User: The target is a DUF503 domain-containing protein: MSDALRKLLRESAQAPAINPHIGVLTLHFQLYACDDLKAKRKVFAPLKTIWGKEPDLAVAETDHQDILDCATWTVVALGSSSQQISQRLDQVEKAINERIDAAILDVDRQLL

The starting binder is a nanobody: EVQLVESGGGLVQAGGSLRLSCVASGITLSINQLAWYRQPPGNERDWVATIKKDKTFYADSVKGRFTVSRDNAKNTLYLQMNSLEPEDTATYYCWDYERKIWGQGTLVTVSS

A model of the two together, with the target as the first chain:
Amino acid sequence: MSDALRKLLRESAQAPAINPHIGVLTLHFQLYACDDLKAKRKVFAPLKTIWGKEPDLAVAETDHQDILDCATWTVVALGSSSQQISQRLDQVEKAINERIDAAILDVDRQLL
Amino acid sequence: EVQLVESGGGLVQAGGSLRLSCVASGITLSINQLAWYRQPPGNERDWVATIKKDKTFYADSVKGRFTVSRDNAKNTLYLQMNSLEPEDTATYYCWDYERKIWGQGTLVTVSS
């Protein structure tokens, strides 16, 4: 048995447990008065166009779609450790607050 | 040390006015988002008003009566409360969103 094959077998036998780490960030927003749902969607469009295009993130509106003065959006991050995901979500939350023209009233975070 | 300290609460007759102040020490107040919350006796803490950069947001129950403002030179957040009603009786707290810190609270009692 070659040394290369022996090394490969050792690495396969010692493979770490594969537990993908998932972080969920849910943001509750208050808006300025919007005249219609079209105007509301423009306020939140950057969530899809910036963060929704990141390969490690998924972004969706998860509640209050038909209500003009509030919105609920959820961001899901996939990563290799809870610490990396927590840091990623911290950066995303701060950037969202800087870019989105609405007030964040409440934040829920879960690490899975 | 980092603290937010509210002041200006007290006893006031219905229809009266008060101005609350929240002074930060050890930090400069966040430019992105600062808020006032209130906790009525025996109830949960409710959102009142938010200032985010140059925009202000208000709960429906205080809209038109309360004004949130900020003085950057004094590192102070204000809440001007006019046309006070007994239902405005609560402990009022300031909140720095970015730093996740609360003030200690100031009690407002509105008598009928």

Where do they meet?

Expert: The site spans a target helix bearing D90, E93, K94, N97 and E98, the loop from I100 to A102, the strand from A103 to R109, and neighboring Q30, L31 and Y32. All structures and binding changes here are computed, with no measurement to confirm them. Numbering is sequential along each chain, mutations always name binder positions, and the template is the best design so far.

User: The first trial is T56->Y + F57->Y. In CDR2, T56 grazes target Y32, while F57 rests on target Q30, L31, Y32, A102 and A103. Does the variant hold on as well as before?

Expert: Yes, and even better, by prediction, so it becomes the template. Both tyrosines keep the old contacts, which leaves the gain unexplained.

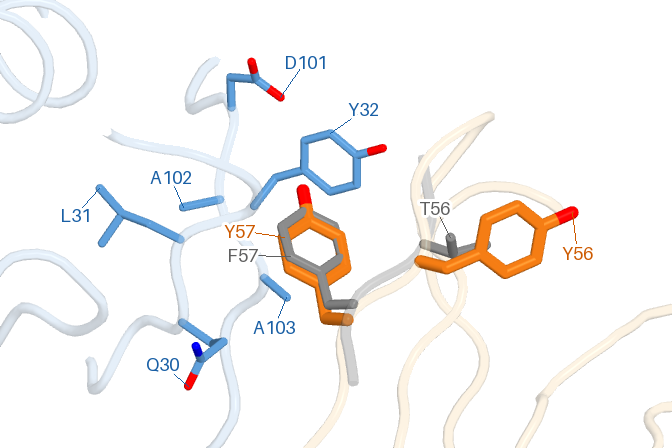
T56->Y + F57->Y near target Q30, L31, Y32 and A103, with old side chains gray, new ones orange and target residues blue. Throughout, dashed lines are the polar contacts of just the one model drawn; the discussion ignores those that don't recur across predictions.

User: Predict the consequence of K53->M + K55->Q + E98->W. K53 hydrogen-bonds to the target's E98 backbone, K55 contacts target Y32 and salt-bridges target D101, and CDR3's E98 brushes target K94.

Expert: Probably much weaker engagement. No reliable pose emerges. Removing two positive charges beside an acidic surface may contribute.

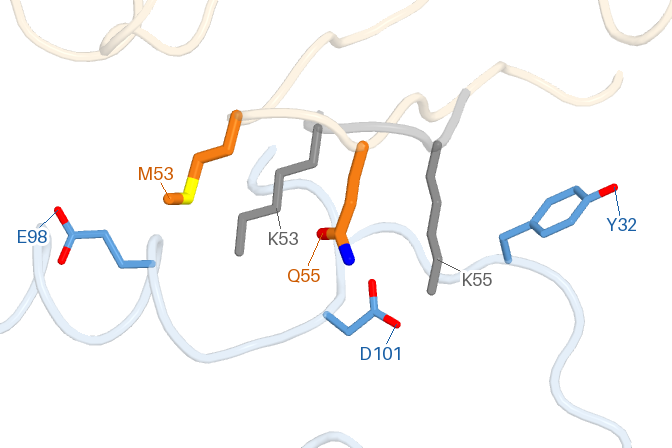
K53->M + K55->Q near target Y32, E98 and D101.

User: Does K53->R + K100->R weaken or strengthen binding? K53 bonds to the target's E98 backbone, and K100 in CDR3 pairs with target E93.

Expert: It is predicted to weaken it. R53 loses the backbone bond, while R100 keeps its salt bridge but lies near the target's positive R109. Either could cost something here.

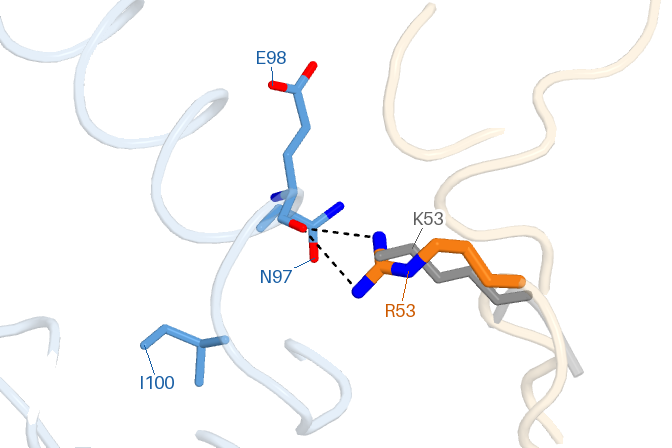
K53->R near target N97, E98 and I100.

User: Does Q33->M + Y97->N make a better binder? CDR1's Q33 touches target A103 and bonds to the target's I104 backbone. CDR3's Y97 hydrogen-bonds to target E93 and lies against target E93, N97 and I104.

Expert: No, a far worse one is predicted, with no dependable pose. Methionine cannot replace glutamine's hydrogen bond, and asparagine offers little packing surface, so both are suspects.

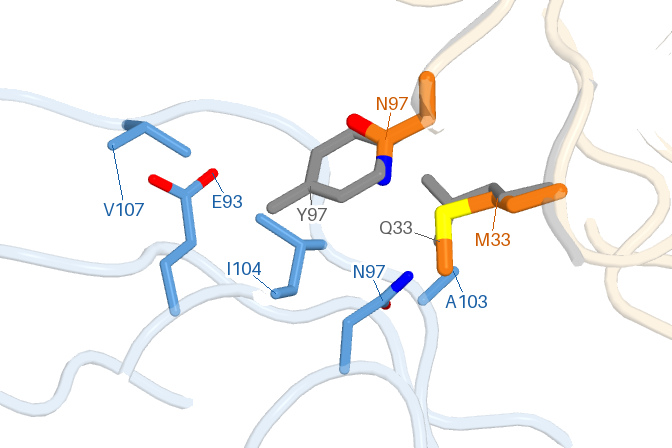
Q33->M + Y97->N, overlaid on the template's pose, near target E93, N97, A103 and I104.

User: K52 in CDR2 bonds to the backbones of target N97, I100 and A102 and to the N97 side chain. K100 pairs with target E93. Does K52->H + K100->W hold on as well?

Expert: No, it is expected to hold far less well, and its placement is uncertain. Lysine's charged tip can serve several carbonyl oxygens at once, which the shorter, mostly neutral histidine probably cannot. Tryptophan also forfeits a salt bridge.

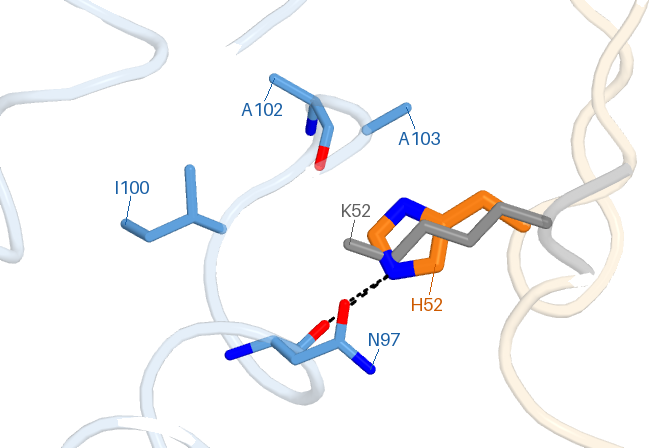
K52->H near target N97, I100 and A102.

User: What would Q33->Y + K55->F do to engagement? Q33 bonds to the target's I104 backbone, and K55 pairs with target D101.

Expert: Probably weaken it greatly. There is no trustworthy pose. Tyrosine may be too bulky against the strand, and phenylalanine cannot pair with an acid.

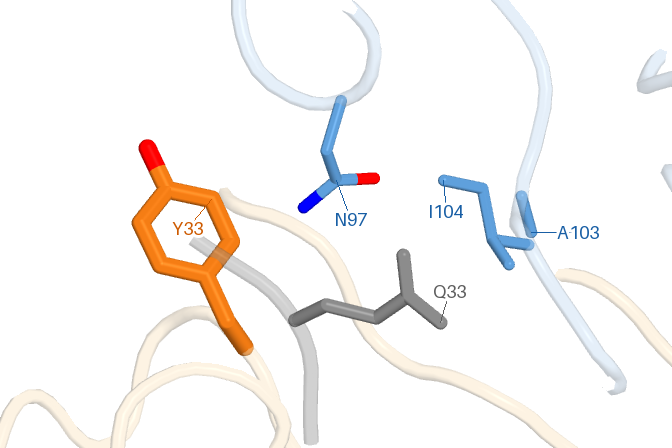
Q33->Y, overlaid on the template's pose, near target N97, A103 and I104.

User: Does Q33->A + Y97->I weaken or strengthen binding? Both old residues contact target I104, and Y97 also reaches the target helix.

Expert: It weakens predicted binding sharply, leaving no convincing pose. All three replacements of Q33 have fared badly, suggesting its backbone bond matters, though none was made alone.

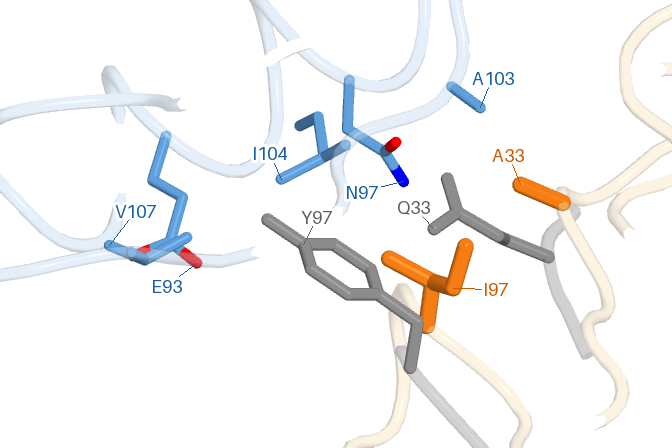
Q33->A + Y97->I near target E93, N97, A103 and I104.

User: Does K53->F + E98->R improve the binder? K53 bonds to the target's E98 backbone, and binder E98 skims target K94.

Expert: No, it is predicted to be worse. F53 leans on target E98 and R98 pairs with target E93, but the pose shifts. Binder W95 replaces Y37 in bonding to the target's L105 backbone, and binder Y57 leaves target Q30 for D101. The new arrangement apparently doesn't repay its losses.

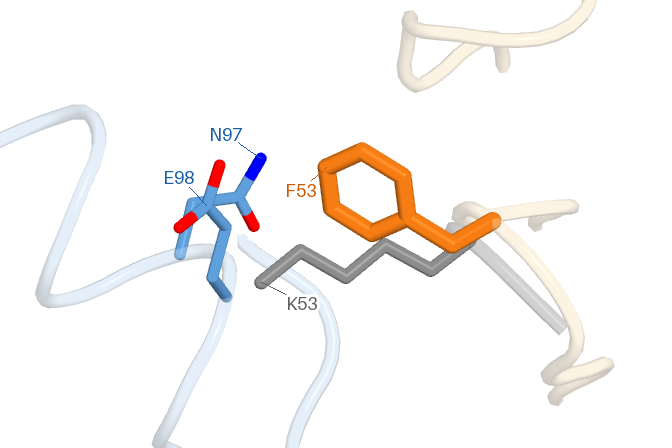
K53->F near target N97 and E98, with the old binder overlaid on the new pose.

User: Y56 grazes target Y32, and Y57 covers the target patch from Q30 to Y32 plus A102 and A103. Does Y56->T + Y57->M hold on as well?

Expert: No, its modelled hold is far weaker. T56 still grazes target Y32, but M57 retains only target A102 and A103. A broad ring seems better suited to spanning this patch.

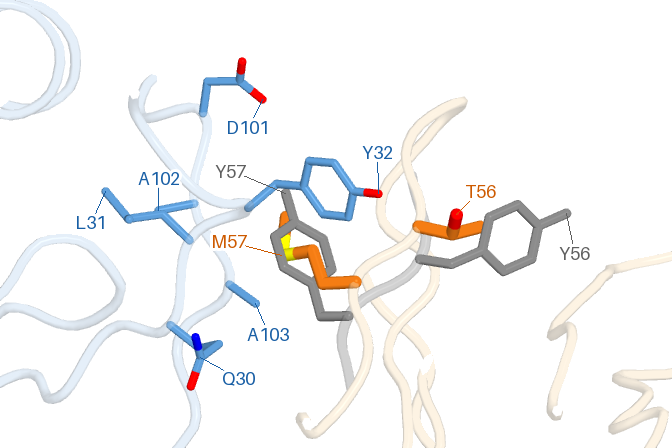
Y56->T + Y57->M near target Q30, L31, Y32, A102 and A103.

User: Predict the effect of Y97->F + K100->R. Y97 hydrogen-bonds to target E93, and K100 salt-bridges it.

Expert: Probably weaker engagement. F97 keeps the packing but loses the hydrogen bond, and R100 pairs with target E93 while again nearing target R109. Nothing new appears to offset these changes.

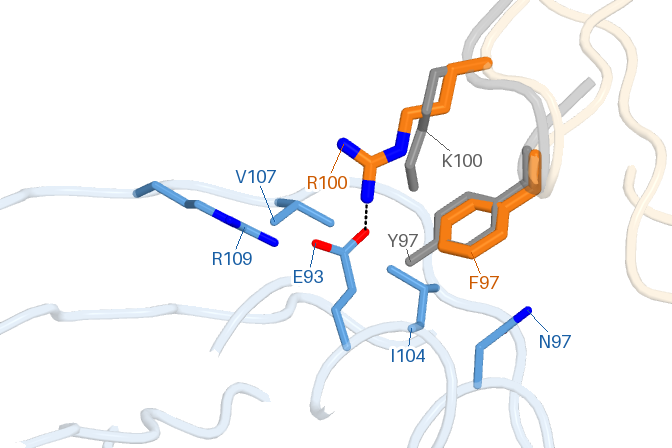
Y97->F + K100->R near target E93, N97, I104 and R109.

User: Does N32->Y + T50->V weaken or strengthen binding? CDR1's N32 has no lasting contact, and CDR2's T50 sits on target A103.

Expert: It strengthens it in the prediction, and this becomes the template. Binder Y32 now rests on target E98, while V50 only brushes target A103 and L105. The added ring contact may help, as may a nonpolar valine beside nonpolar residues.

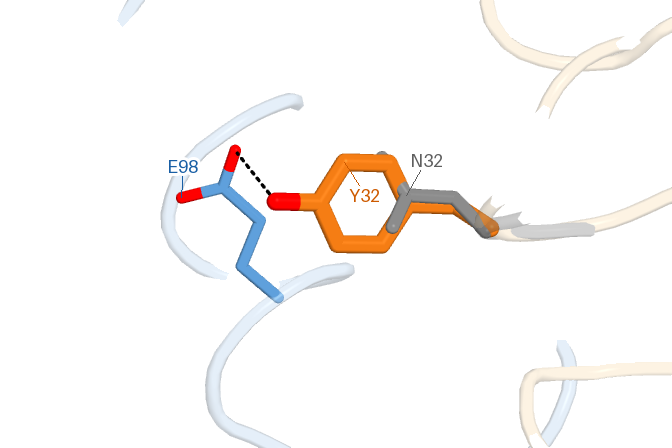
N32->Y beside target E98.

User: Does V50->T + Y57->F make a better binder? V50 brushes target A103 and L105, and Y57 covers target Q30, L31, Y32 and A103.

Expert: No, a much worse one by prediction. T50 sits on target A103 and F57 even adds target A102, though binder Y97 stops packing against target E93. These small differences hardly explain so large a drop.

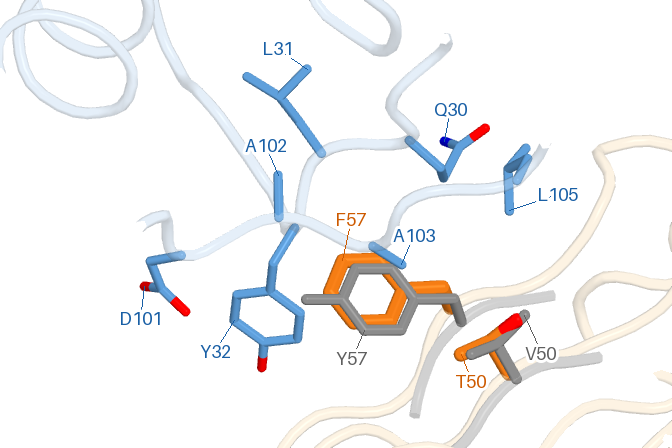
V50->T + Y57->F near target Q30, Y32, A102, A103 and L105.

User: Y56 and Y57 both touch target Y32, the first only lightly. Does Y56->T + Y57->F hold on as well?

Expert: No, far less well, as computed. The two positions keep their contacts, and binder Y97 again loses its packing on target E93. Y57->F is common to this trial and the previous one, hinting that the hydroxyl matters, although no bond to it is evident in the template.

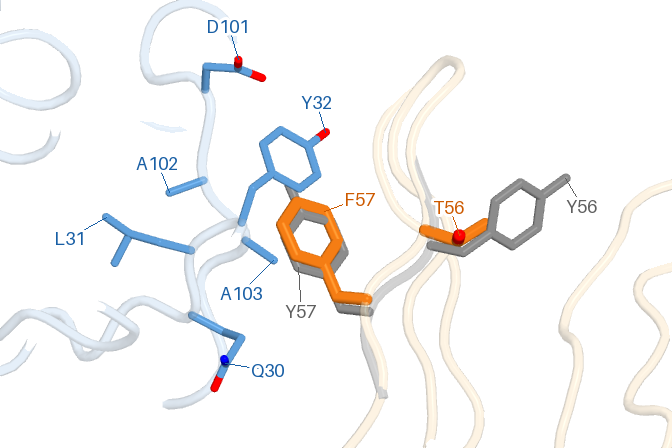
Y56->T + Y57->F near target Q30, L31, Y32 and A103.

User: What follows from K55->A + Y57->L + Y97->W? K55 pairs with target D101, Y57 covers the patch around target L31, and Y97 contacts target E93, N97 and I104.

Expert: Probably much weaker engagement. A55 loses the salt bridge, and L57 loses target L31 and A103. W97 still bonds to target E93 but trades target I104 for K94. Together they likely loosen the grip on loop and strand.

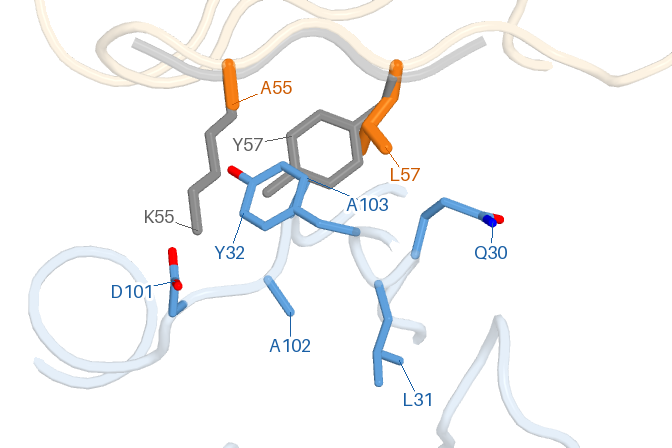
K55->A + Y57->L near target Q30, L31, Y32, D101 and A103.

User: Does L34->V + Y97->L + K100->R weaken or strengthen binding? CDR1's L34 has no stable target contact, Y97 touches target E93, N97 and I104, and K100 pairs with target E93.

Expert: Binding is predicted to strengthen, and all three enter the template. V34 stays off the target. L97 gives up target E93 but keeps N97 and I104, and R100 now bridges both target D90 and E93, despite nearby R109. Binder Q33 and V50 also gain packing on the strand. Perhaps the smaller leucine lets arginine reach both acids, which would make the tyrosine's hydrogen bond dispensable.

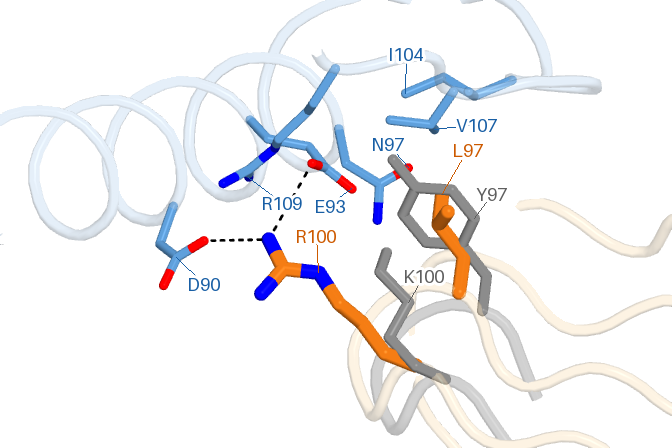
Y97->L + K100->R near target D90, E93, N97, I104 and R109.

User: Is K55->R + Y56->S + E98->H a better binder? K55 pairs with target D101 and Y56 grazes target Y32. Binder E98 now salt-bridges target K94, though close to the target's own E98.

Expert: No, the prediction is worse. R55 keeps its bridge and S56 its light touch, but H98 merely packs against target K94. Binder R100 also loses target D90. Two lost salt bridges may account for the decline.

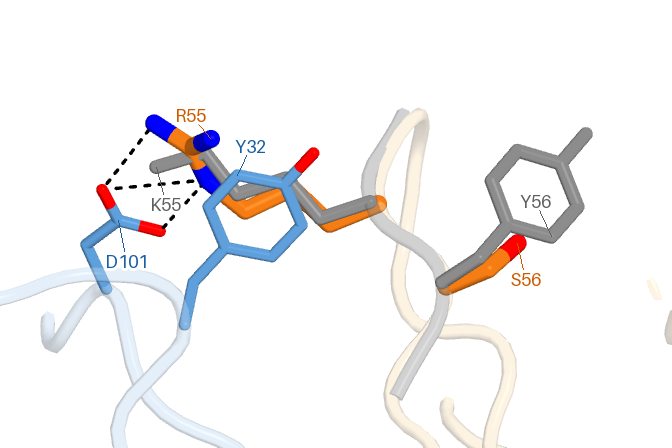
K55->R + Y56->S near target Y32 and D101.

User: Does K53->L + K55->Y hold on as well? K53 bonds to the target's E98 backbone, and K55 contacts target Y32 and D101.

Expert: No, a far weaker hold is expected. Neither replacement keeps a consistent contact, and binder V50 loses its packing on target A103. This acidic edge seems to prefer long, positive side chains.

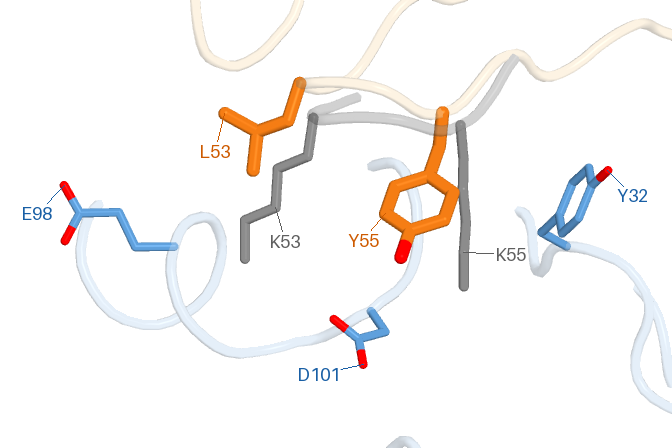
K53->L + K55->Y near target Y32, E98 and D101.

User: Predict the consequence of K53->R + R99->H. K53 bonds to the target's E98 backbone, and CDR3's R99 makes no regular contact.

Expert: Probably stronger engagement, so both are kept. Unlike in the earlier template, R53 preserves the backbone bond. H99 stays clear, while binder R100 adds packing on target D90 and binder K52 loses some on target N97. The cause is unclear, but both arginines from an earlier losing pair now sit in an improved design, so context appears to matter.

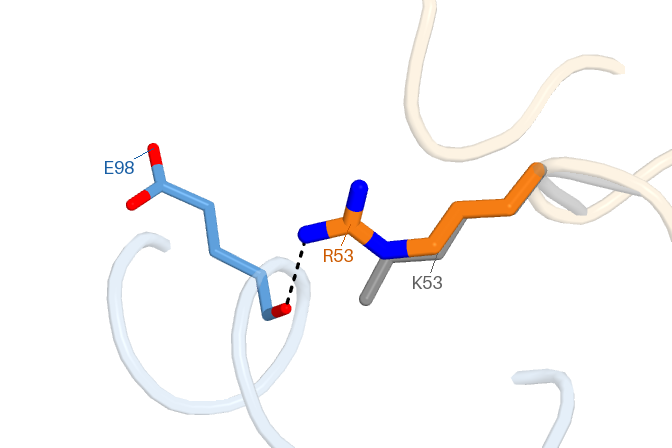
K53->R beside target E98.

User: Which design is best overall?

Expert: This last one, predicted to bind far better than the start, with a confidently modelled interface: EVQLVESGGGLVQAGGSLRLSCVASGITLSIYQVAWYRQPPGNERDWVAVIKRDKYYYADSVKGRFTVSRDNAKNTLYLQMNSLEPEDTATYYCWDLEHRIWGQGTLVTVSS

It carries N32->Y + L34->V + T50->V + K53->R + T56->Y + F57->Y + Y97->L + R99->H + K100->R.

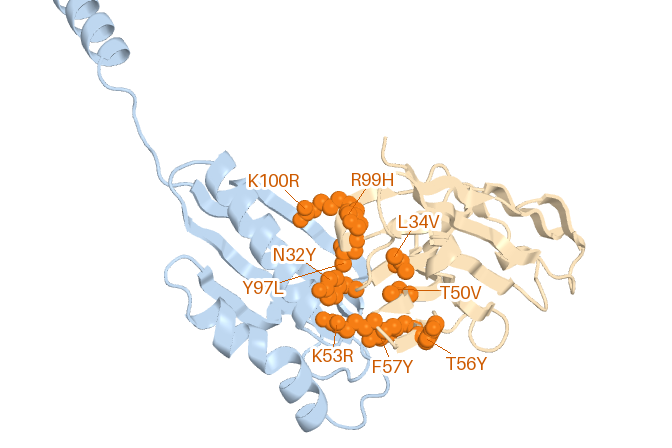
The final complex, with the target pale blue, the binder pale orange and side chains that differ from the start as orange spheres.

User: What does this target want from a binder?

Expert: The predictions favor hydrogen bonds to its backbone: binder Q33 to target I104, Y37 to target L105, K52 to target N97, I100 and A102, and R53 to target E98. They also favor complementary charges, with binder K55 at target D101, R100 at target D90 and E93, and E98 at target K94.

For packing, the favored design puts binder Y57 across the patch around target L31, Y32 on target E98, W47 on target Q30 and L105, V50 on target A103, and L97 on target N97 and I104.

The predictions argue against replacing binder Q33 or K52, removing the positive charge at 53 or 55, or swapping Y57 even for phenylalanine. Since every trial combined mutations, each single-position preference remains an inference.